# Reading a nanobody interface on an E. coli prophage protein

The surface this nanobody covers is mostly helical, with some neighbouring loops, and mixes acidic, polar and hydrophobic side chains. It belongs to a prophage protein from Escherichia coli.

Target sequence: MTSKYTTNARKPGKEARHHIAVLRNLIMCEIDDFVAGLGQPGEPATPGEIHKELRRRIENAVDYVMNPND

Starting nanobody: EVQLVESGGGLVRAGGSLRLSCAASLRIPDGYTHDMGWFRQDPGKEREFVAAIDWSDGSTSYPDSVKGRFTISKDNARNAVYLQMNNLKPEDTAVYYCAVGLGGRYSGFRWVYWGQGTQVTVSS

Residues are numbered sequentially along each chain, not by an antibody scheme. All structures and binding changes here are computed, not measured in the lab. Each round tests one nanobody mutation against the running best, initially the starting design.

## 1. P29W

Problem: P29, in CDR1, rests against the target's Y64. Does P29W make the predicted association less stable?

Solution: Yes, it becomes less stable, and the model cannot place the binder reliably. The loop may need proline's rigidity or lack room for tryptophan.

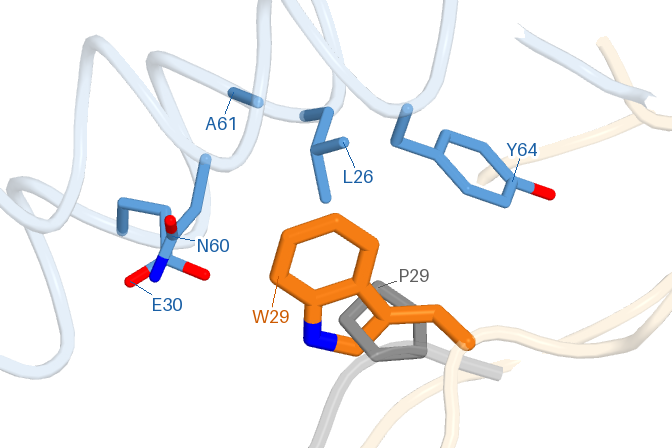
P29W near target L26, E30 and Y64, with the old side chain gray, the new one orange and target residues blue. Each close-up shows one of several predicted models, with close polar atoms joined by dashes; the text counts only contacts that most of the models share.

## 2. R110F

Problem: R110, in CDR3, lies along target N25, M28 and C29 and forms a salt bridge with D32. Should R110F bind worse than the running best?

Solution: Yes, it is predicted to bind worse, with no dependable binding geometry. Phenylalanine can pack but cannot pair with D32, which probably matters.

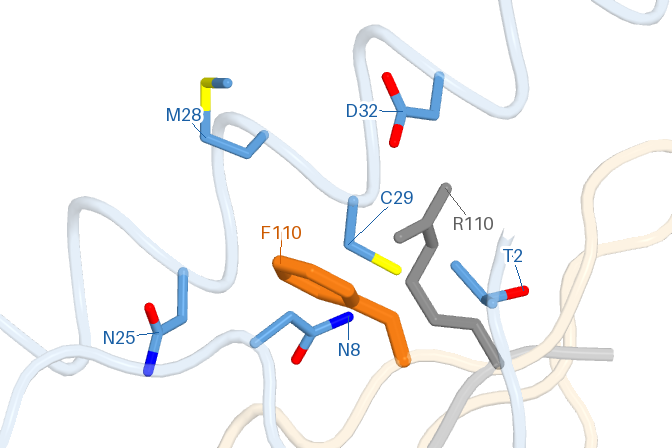
R110F near target N25, M28, C29 and D32.

## 3. Y106Q

Problem: CDR3's Y106 covers target A36, G37, Q40 and E43, hydrogen-bonding to E43 and, through its backbone, to D33. What would happen to binding with Y106Q?

Solution: It would probably weaken greatly, and the placement becomes uncertain. Glutamine likely lacks the flat face that suits small residues like alanine and glycine.

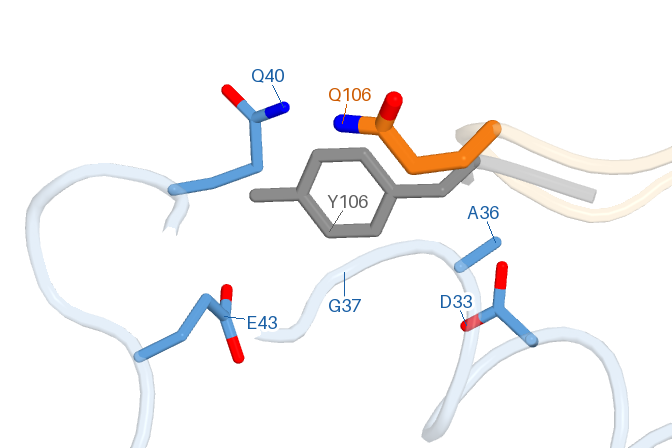
Y106Q, overlaid on the earlier design's pose, near target D33, A36, G37, Q40 and E43.

## 4. R27Y

Problem: CDR1's R27 leans on target Y64. Would R27Y be considered affinity-maturing?

Solution: Yes, predicted affinity improves, and R27Y joins the running best. Tyrosine keeps Y64 and also reaches target L26 and N60, while the binder's P29 moves from Y64 to E30. The ring probably fills this partly hydrophobic patch better than a flexible, charged chain.

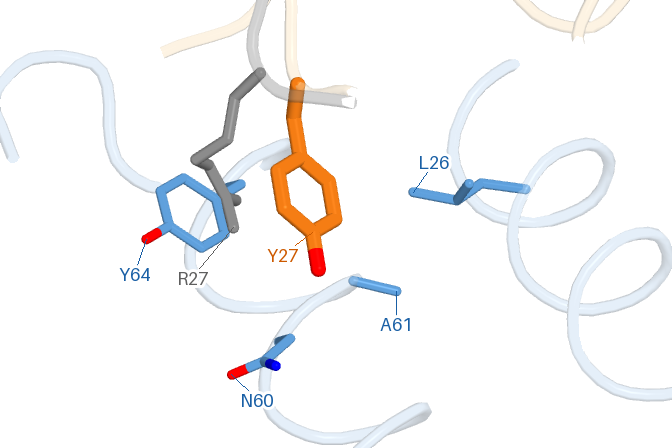
R27Y near target L26, N60 and Y64, with the old binder overlaid on the new pose.

## 5. V112I

Problem: CDR3's V112 touches target N25, L26 and C29, and its backbone hydrogen-bonds to N25. How would you characterise the binding outcome of V112I?

Solution: Predicted binding is severely impaired. Isoleucine keeps touching N25 and C29 but loses L26 and the hydrogen bond. Its extra carbon may push the backbone off the helix.

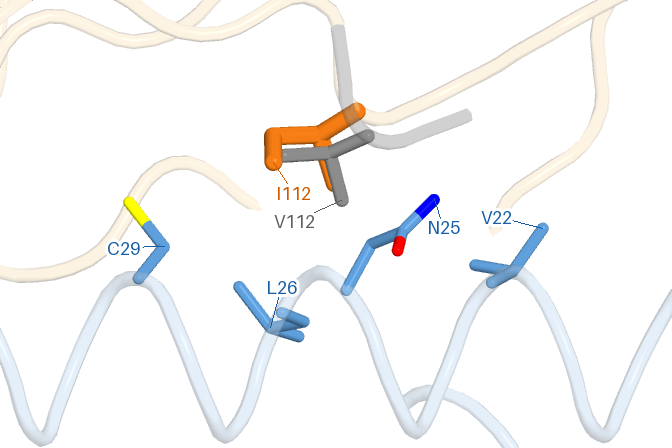
V112I near target N25, L26 and C29.

## 6. G104K

Problem: CDR3's G104 only grazes target D33. Does G104K gain or lose affinity?

Solution: It loses much predicted affinity. Lysine contacts target C29, E30 and D33 and forms a salt bridge with E30, but approaches the positive R57. The binder shifts, and its Y27 leaves L26 and N60. The new charge pair apparently cannot pay for that disruption.

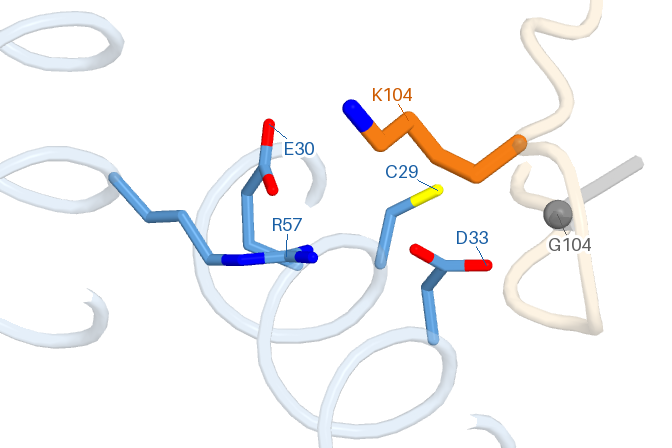
G104K near target C29, E30, D33 and R57.

## 7. Y27M

Problem: CDR1's Y27 spans target L26, N60 and Y64. Does Y27M make the association less stable?

Solution: Yes, far less stable in the prediction. Methionine reaches only Y64, as arginine did, suggesting that the patch needs a broad ring more than mere hydrophobicity.

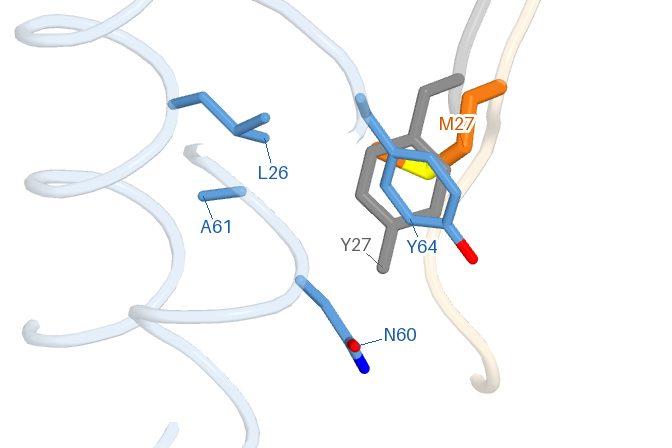
Y27M near target L26, N60 and Y64.

## 8. W111Y

Problem: CDR3's W111 sits against target Y5 and A9 and hydrogen-bonds to the Y5 backbone. Would you expect W111Y to bind worse than the running best?

Solution: Yes, it is predicted to bind much worse. Tyrosine loses those contacts and merely brushes target N25 as the binder shifts. It probably cannot reproduce the indole's breadth and the position of its NH.

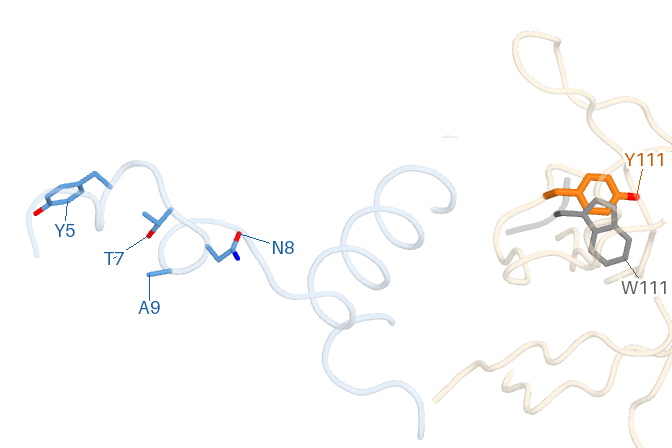
W111Y near target Y5, T7, N8 and A9.

## 9. Y113R

Problem: CDR3's Y113 rests on target V22. Suppose Y113R were introduced: what would happen to binding?

Solution: It would likely weaken sharply. The binder adopts a different pose, with arginine touching target C29 and pairing with D32. Losing the ring over hydrophobic V22 may undo the original arrangement.

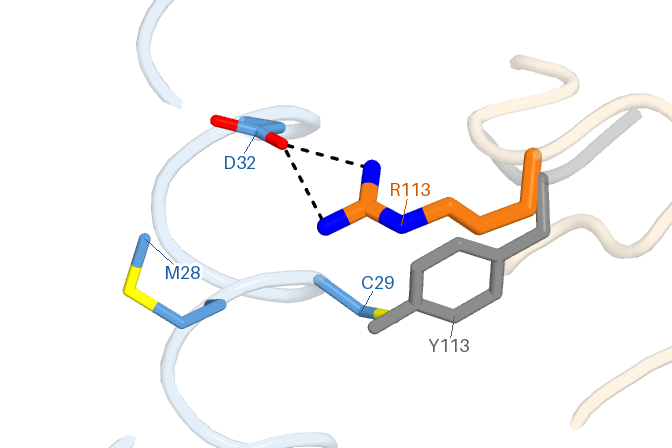
Y113R near target M28, C29 and D32, with the old binder overlaid on the new pose.

## 10. R105V

Problem: CDR3's R105 forms a salt bridge with target E43 and a backbone hydrogen bond with D33. Would R105V count as affinity-maturing?

Solution: No, it heavily erodes predicted affinity. The backbone bond survives, but the salt bridge goes. This acidic stretch seems to want a long, positive side chain.

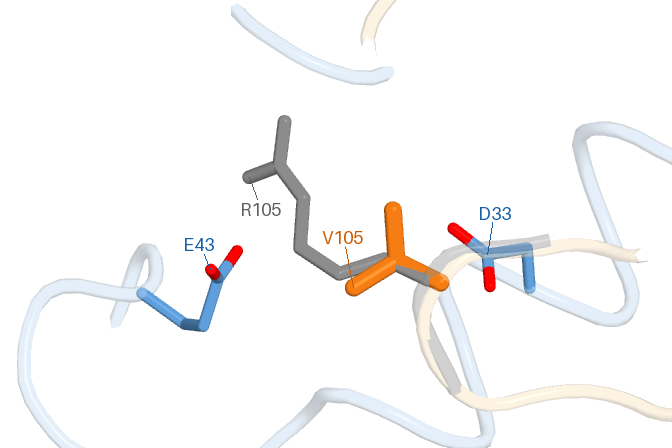
R105V near target D33 and E43.

## 11. Y113L

Problem: CDR3's Y113 still lies on target V22. What is the binding outcome of Y113L?

Solution: Modelled binding is greatly impaired. Leucine scarcely reaches target V22 and Y64, and the binder's W111 and W114 lose hydrogen bonds to the target backbone. Taken with Y113R, this suggests that tyrosine's shape matters.

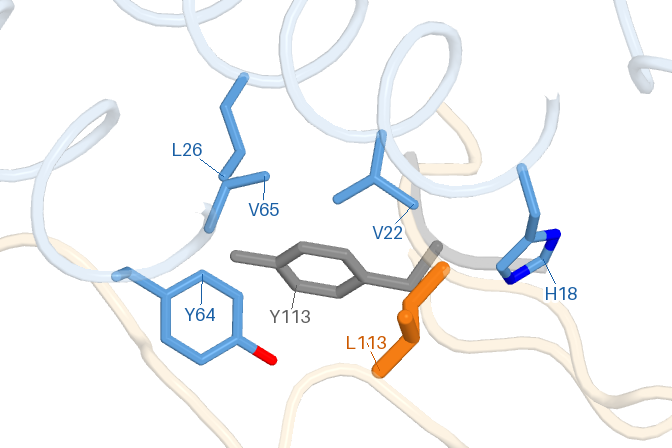
Y113L near target V22, L26 and Y64.

## 12. P29Y

Problem: CDR1's P29 now touches target E30. Does P29Y gain or lose affinity?

Solution: It is predicted to lose a great deal, and no reliable pose emerges. As with tryptophan, a large aromatic may crowd or reshape the loop.

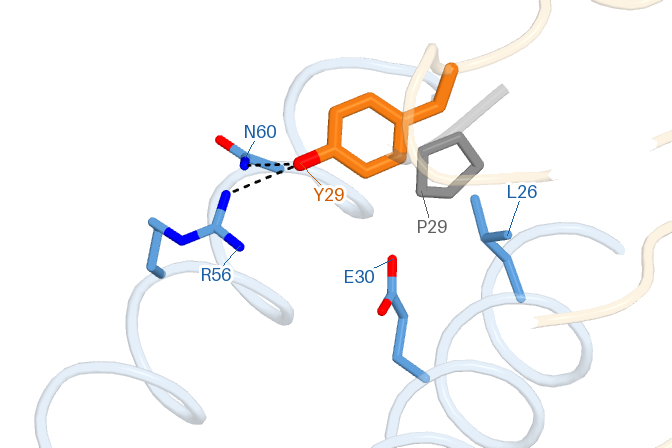
P29Y near target L26, E30, R56 and N60.

## 13. D54N

Problem: D54, in CDR2, sits at the fringe of target K4 and Y5. Does D54N make the association less stable?

Solution: Yes, computed stability falls steeply. Asparagine makes no consistent contact, and the binder's D35 loses its hold on Y5. Attraction to K4 may have helped, but such faint contacts do not explain so large an effect.

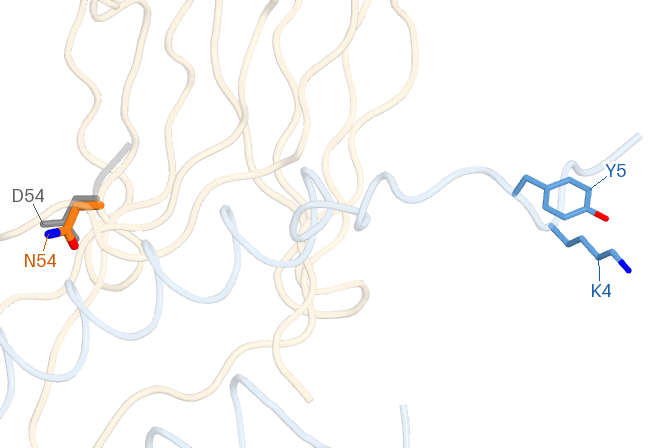
D54N near target K4 and Y5.

## 14. W111H

Problem: CDR3's W111 holds target Y5 and A9 by packing and a hydrogen bond to the Y5 backbone. Should W111H bind worse than the running best?

Solution: Yes, far worse by prediction, with no settled placement. Histidine offers a ring NH but, like tyrosine, is probably too small to replace tryptophan.

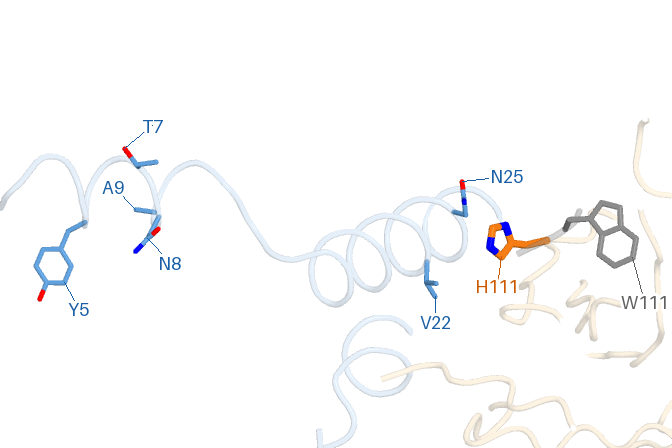
W111H near target Y5, A9, V22 and N25.

## 15. G104L

Problem: CDR3's G104 has no side chain and hardly meets target D33. What would happen to binding with G104L?

Solution: It would likely improve, and G104L joins R27Y in the running best. Leucine settles against target C29 and D33. The binder's R105 gains a salt bridge with D33, though it also nears the target's positive R57, and a few other contacts lapse. Leucine plausibly fills the gap without the charge that lysine brought.

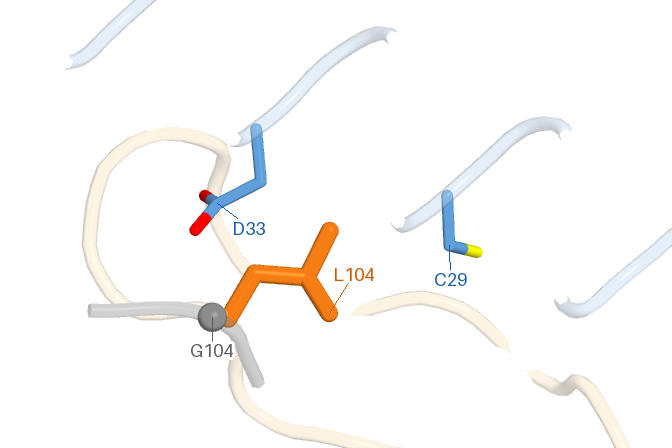
G104L near target C29 and D33.

## 16. D35N

Problem: CDR1's D35 forms a salt bridge with target K4, and both touches and hydrogen-bonds to Y5. Would D35N be affinity-maturing?

Solution: No, predicted affinity drops sharply. Asparagine keeps no stable contact, and the binder's framework residues R47 and F49 lose contacts with target R10, K11 and Y5. The negative charge probably anchors the target's N-terminal segment.

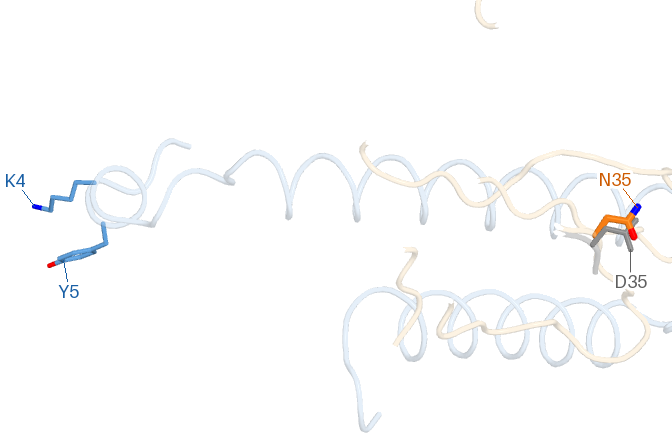
D35N near target K4 and Y5.

## 17. I53L

Problem: CDR2's I53 just skims target Y5. How would you characterise the binding outcome of I53L?

Solution: Predicted binding is impaired. Leucine has no lasting target contact, and the binder's distant E1 and V2 lose backbone hydrogen bonds to target Y64 and N67. Local contacts do not explain this.

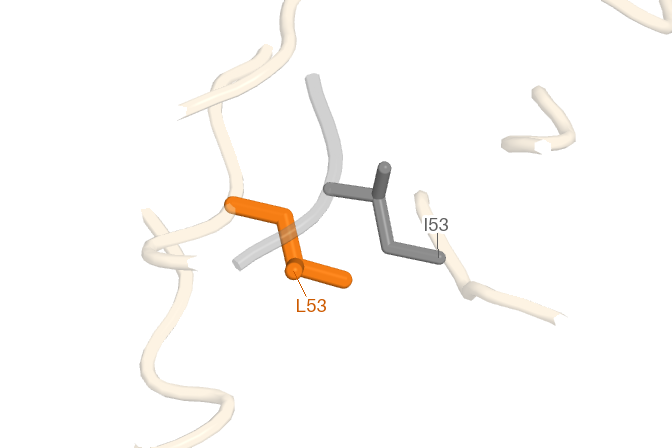
I53L, with no target residue close enough to be drawn.

## What this target wants

The overall best design is R27Y/G104L. It is predicted to bind far better than the start, with moderate confidence in the modelled interface.

Final nanobody: EVQLVESGGGLVRAGGSLRLSCAASLYIPDGYTHDMGWFRQDPGKEREFVAAIDWSDGSTSYPDSVKGRFTISKDNARNAVYLQMNNLKPEDTAVYYCAVGLGLRYSGFRWVYWGQGTQVTVSS

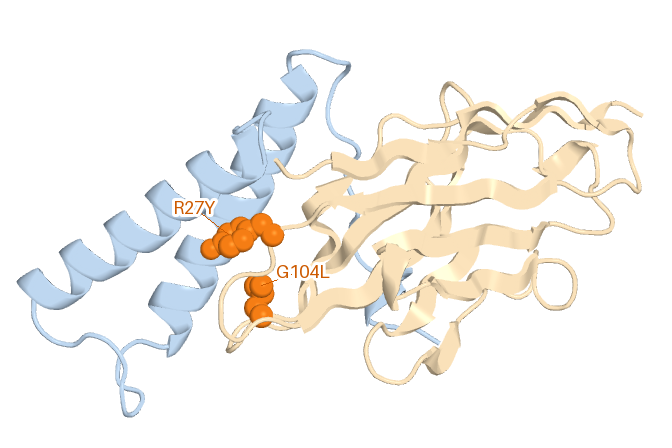
The whole final complex, with the target pale blue, the binder pale orange and the side chains changed from the start as orange spheres.

The predictions favor added packing where the binder has room: tyrosine at 27 across target L26, N60 and Y64, and uncharged leucine at 104 against C29 and D33.

They also favor keeping the binder's R105 and R110 opposite the target's acidic D32, D33 and E43, with Y106 over A36 and G37. Binder V112 and Y113 suit the helix bearing V22, N25 and L26. Near the target's K4 and Y5, the binder does best with tryptophan at 111, aspartates at 35 and 54, and isoleucine at 53.

The changes to avoid, by these predictions, are large aromatics in place of P29, replacing the interface rings, neutralising the paired charges, and adding salt bridges that displace the binder. Even conservative swaps such as V112I and D35N carry large predicted costs.